The target is an MPN domain-containing protein from Euryarchaeota.

Target sequence: MFTSSLVFSRMAVHGISRDLLAMLFELGREHHPNEFVAVLRERDGIIRDLDLVPGTIVREESASFRIDMLPLDIHQAGSAHSHPNGVLSPSSADLRFFPTVGRYHIIVGYPYRERDWRCYRADGSPTHLEVVE

Starting minibinder: MFEELEEMLEELKEIIENNKNPEEEFLNALDKFLTKFYDVLDEIESEEELEIFLKIQEKLKDILKLYSEKHGPLEISIFHDPPESQ

Every structure and binding outcome here is predicted from modelled complexes, not measured.

## Mutant 1: T35I

In the starting design, our first incumbent, T35 on helix 2 only grazes target P99, A122 and D123. Is T35I predicted to bind more poorly?

Result: No, far more strongly, and it becomes the incumbent. I35 packs against target A122 and D123, while binder Y38 gains a hydrogen bond to the target's P99 backbone. The larger, nonpolar side chain probably fills space that threonine leaves open.

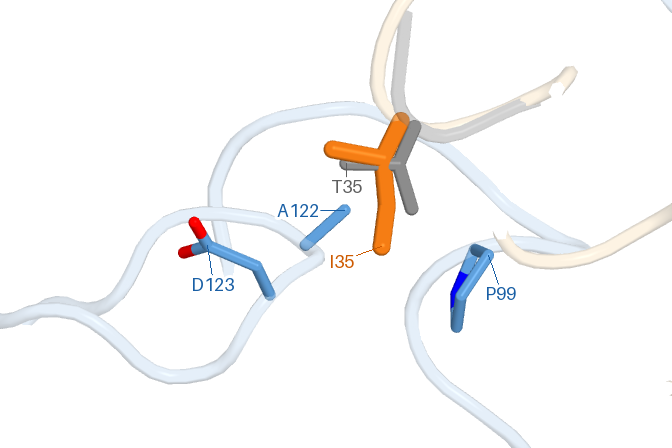
T35I, with the old side chain in gray, the new one in orange, and target P99, A122 and D123 in blue. Dashes in these pictures mark polar contacts in a single prediction; the text counts only contacts that most of the models share.

## Mutant 2: E84D

E84, in the binder's C-terminal tail, has no lasting contact with the target. Does E84D diminish predicted binding?

Result: No, it is about the same, and the incumbent stays. The shorter acid finds no steady partner either.

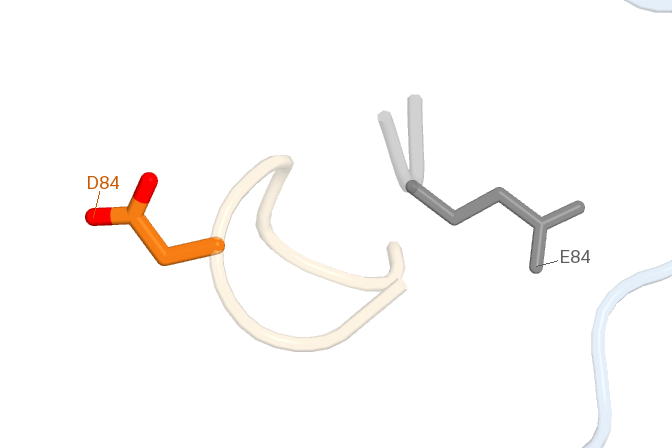
E84D, with the old binder overlaid on the new pose and no target residue close enough to draw.

## Mutant 3: P82N

Binder P82 is another unengaged tail residue. Which way does predicted binding move with P82N?

Result: It stays flat, so the swap is dropped. N82 is also unengaged, and binder I76 loses its packing with target F65 at no apparent cost.

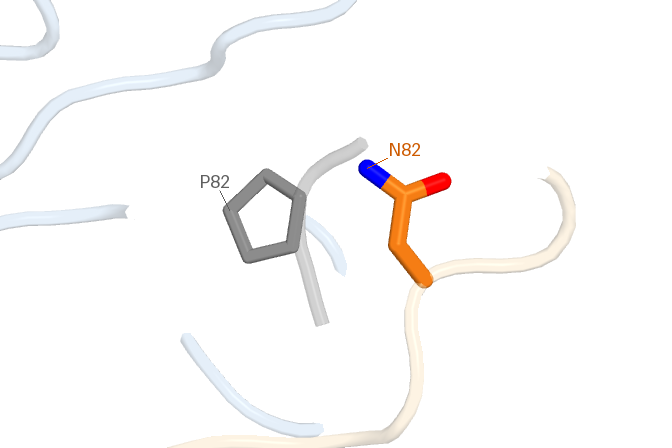
P82N, with the old binder overlaid on the new pose and no target residue in range.

## Mutant 4: F79Y

F79 in the binder's tail rests against target V37, T56 and V58. Is F79Y a predicted gain, loss or neutral change?

Result: Neutral, so F79 remains. Y79 only brushes the target, but new packing elsewhere, including binder F26 and L64 against target I67, may compensate.

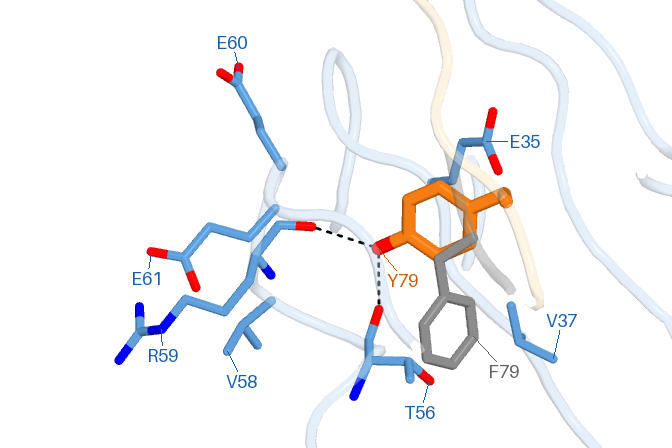
F79Y near target E35, V37, T56 and V58.

## Mutant 5: Y38W

Y38 on binder helix 2 packs against target P99, G102, R103 and A122, and hydrogen-bonds to the P99 and G102 backbones. Should we expect Y38W to bind worse than the incumbent?

Result: No, it is predicted to bind better and is carried forward. W38 keeps the P99 hydrogen bond, gives up the G102 bond and A122 packing, and reaches target L72. The broader indole ring likely covers more nonpolar surface while still donating a hydrogen bond.

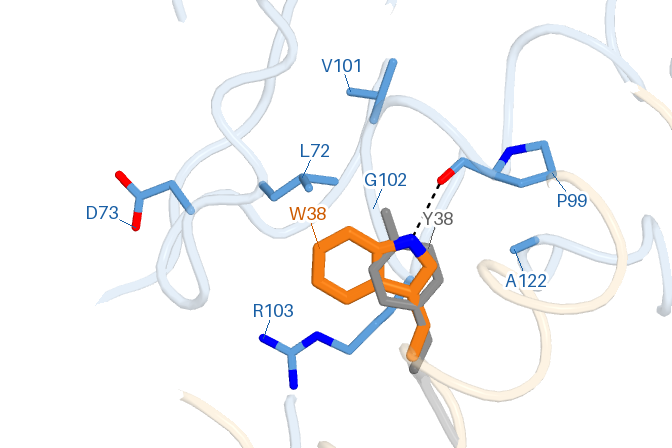
Y38W among target L72, P99, G102, R103 and A122.

## Mutant 6: S46L

S46 on binder helix 3 skims target F8. Is modelled binding diminished by S46L?

Result: No, it is comparable, and the incumbent holds. Leucine also just skims F8, so its extra bulk seems to go unused.

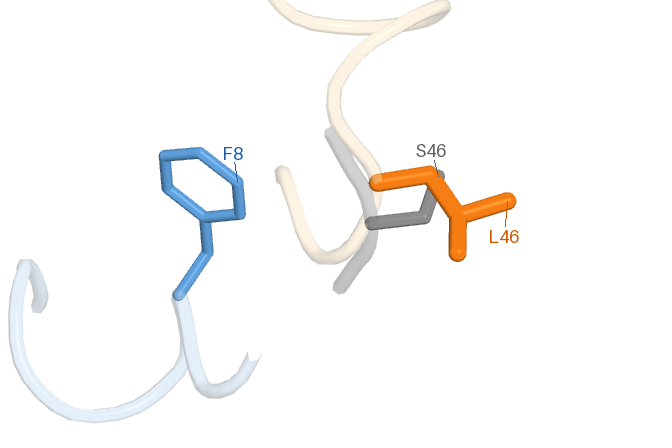
S46L beside target F8.

## Mutant 7: I78P and H80F

In the binder's tail, I78 packs against target V37, A63, F65 and F97 and shares a backbone hydrogen bond with A63. Binder H80 grazes target E35. Where do I78P and H80F together take predicted binding?

Result: Nowhere, and neither is kept. P78 lies against target S64 and F65 and, lacking a backbone NH, loses the A63 bond. F80 merely brushes target A93. New contacts between binder L74 and target D68 may offset the losses.

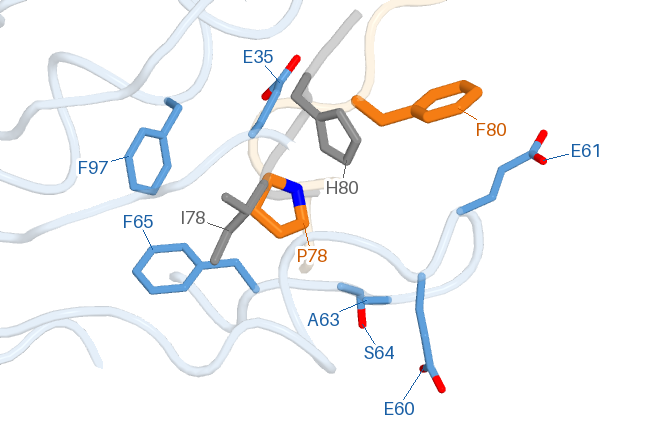
I78P and H80F with target E35, A63, S64, F65 and F97.

## Mutant 8: E47D

E47 on binder helix 3 leans on target F8. How does E47D fare in the prediction: gain, loss or neutral?

Result: Neutral, so E47 stays. The shorter aspartate hardly reaches F8, suggesting that this contact contributes little.

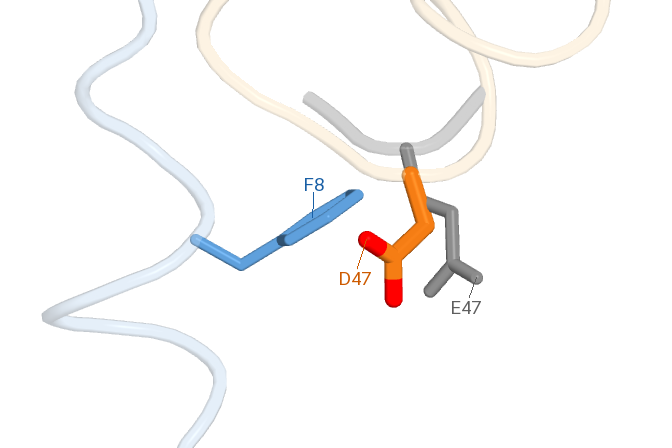
E47D next to target F8.

## Mutant 9: E45I

E45, in the loop between binder helices 2 and 3, lightly touches target F8. Is E45I predicted to be a poorer binder?

Result: No, it is comparable and leaves the incumbent in place. I45 makes the same faint contact. As at position 46, a nonpolar side chain fails to settle onto F8.

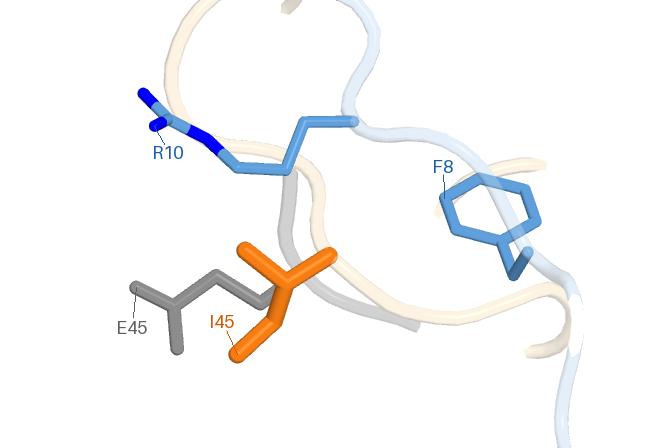
E45I near target F8 and R10.

## Mutant 10: I78R and H80Y

Binder I78 sits against the largely nonpolar patch around target F65 and F97, while H80 grazes target E35. Does combining I78R and H80Y reduce predicted binding?

Result: No, it holds level, and the incumbent stands. R78 keeps the backbone bond to target A63 and forms salt bridges with E35 and D94, while Y80 packs against target E35, E60 and E61. Binder D31 loses its salt bridge to target R96, which may help cancel these additions.

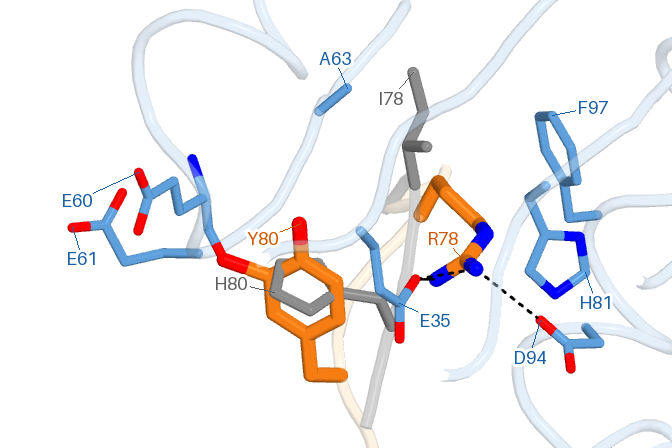
I78R and H80Y with target E35, E60, E61, H81, D94 and F97.

## Mutant 11: L74S

L74 in the binder's tail holds target I67 through packing and a backbone hydrogen bond. In which direction does L74S push computed binding?

Result: Neither up nor down, so leucine stays. Serine preserves both contacts, suggesting that the backbone does most of the work.

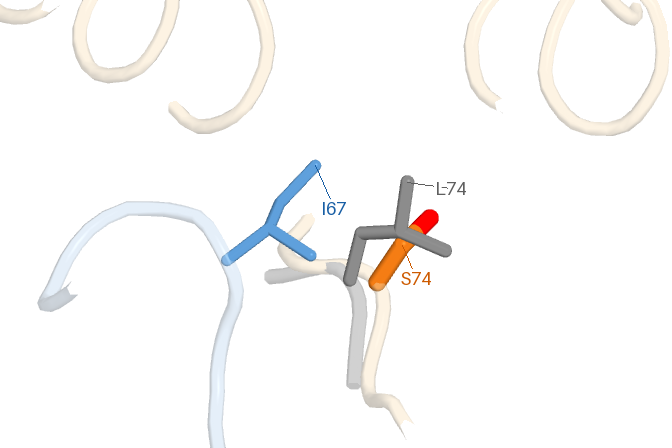
L74S beside target I67.

## Mutant 12: P83S

P83 in the binder's tail rests on target N85. Would you label P83S a gain, a loss or neutral?

Result: Predicted neutral, and not adopted. S83 has no steady contact, so the proline's packing looks dispensable.

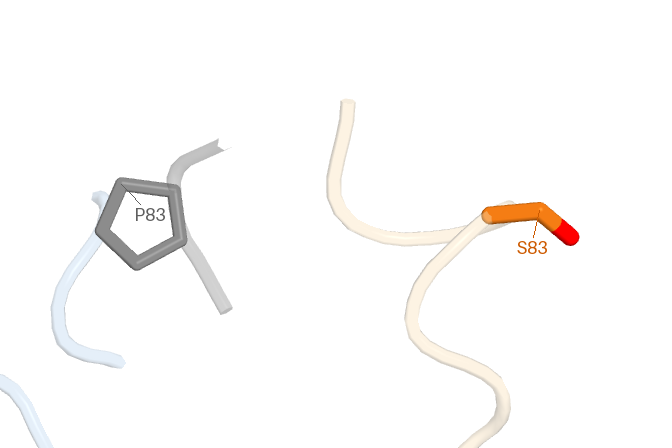
P83S, with the old binder overlaid on the new pose and no target residue near enough to show.

## Mutant 13: L74K

Binder L74 still packs against target I67 and pairs with its backbone. Is L74K expected to bind less well?

Result: No, predicted binding is similar, and the incumbent remains. Lysine keeps both contacts too, consistent with a position that tolerates quite different side chains.

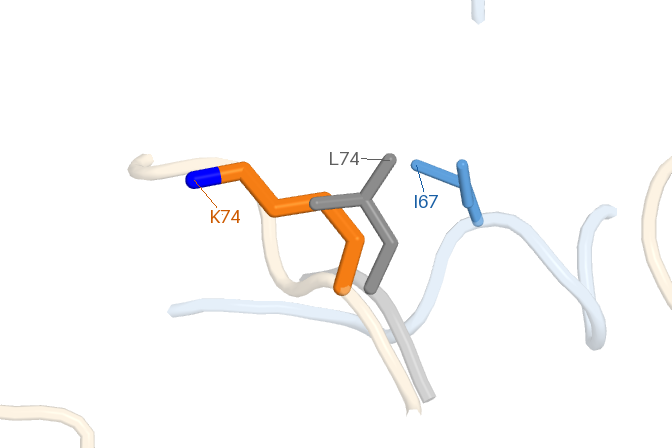
L74K beside target I67.

## Mutant 14: I78P and H80S

Binder I78 contacts target V37, A63, F65 and F97, and H80 just reaches target E35. Is predicted binding diminished by I78P with H80S?

Result: No, it is enhanced, and both swaps join the incumbent. P78 packs against target V53, A63 and F97. S80 hydrogen-bonds to target H81, H83 and D94, and through its backbone to E35. The same proline brings no gain alongside F80, so the small serine probably fits this polar cluster better, though it is never tested without P78.

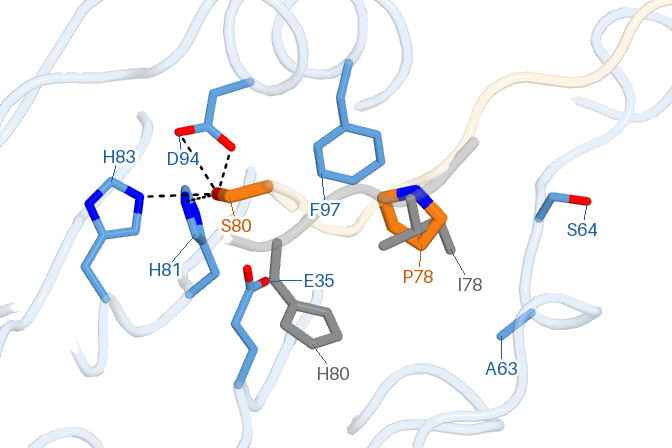
I78P and H80S with target E35, A63, H81, H83, D94 and F97.

## Mutant 15: I35T and L74S

I35 on binder helix 2 packs against target P99, A122 and D123, while tail residue L74 holds target I67. Which way does predicted binding go with I35T plus L74S?

Result: Sharply downward, so both are rejected. The pose shifts, T35 retains packing only with D123, and S74 loses steady contact. I35T is the likelier cause, since its reverse is a large gain and L74S alone is neutral in an earlier incumbent.

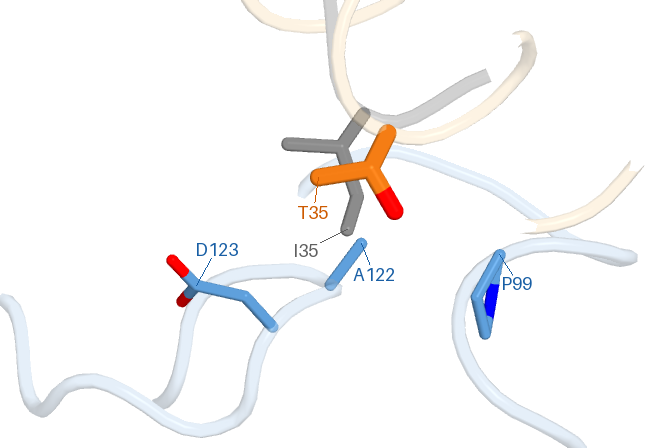
I35T near target P99, A122 and D123.

## Mutant 16: Q57R and S80I

Q57 on binder helix 3 packs against target L72 and hydrogen-bonds to its backbone. Binder S80 bonds to target E35, H81, H83 and D94. Is Q57R with S80I a predicted gain, loss or neutral change?

Result: Neutral, and the incumbent is unchanged. R57 keeps both L72 contacts, while I80 disengages. New bonds from binder D42 and E45 to target R10 may compensate, or serine's hydrogen bonds may matter less than they appear to.

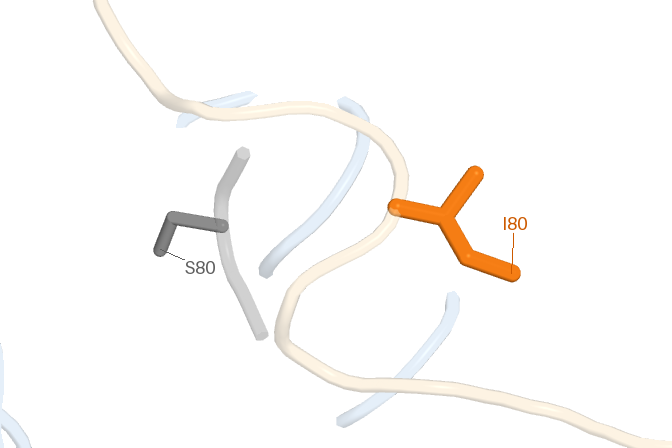
S80I, with the old binder overlaid on the new pose and no target residue close enough to draw.

## What this target wants

The best design carries T35I, Y38W, I78P and H80S, and is predicted to bind far better than the start.

Final sequence: MFEELEEMLEELKEIIENNKNPEEEFLNALDKFLIKFWDVLDEIESEEELEIFLKIQEKLKDILKLYSEKHGPLEISPFSDPPESQ

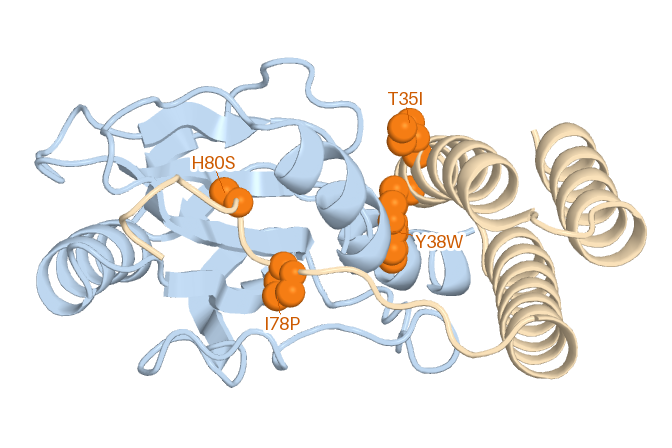
The final complex, with the target in pale blue, the binder in pale orange and the side chains that differ from the start as orange spheres.

Above all, the predictions favor bulky, largely nonpolar side chains on binder helix 2: isoleucine at 35 against target P99, A122 and D123, and tryptophan at 38 between target L72 and R103. Around them, binder D31, D39 and D42 pair with target arginines, I44 and L50 cover target F8, and helix 3 lines target I67, D68 and L72. These supporting contacts are largely untested.

In the tail, binder positions 74 and 76 pair with the backbone of target I67 and F65, with some freedom of side chain at 74. The predictions favor proline at 78 together with a small, polar serine at 80, facing target H81, H83 and D94.

The clearest thing to avoid is threonine at 35. Adding nonpolar bulk at binder positions 45 or 46 brings no predicted benefit, and neither do the swaps tried at 82 to 84.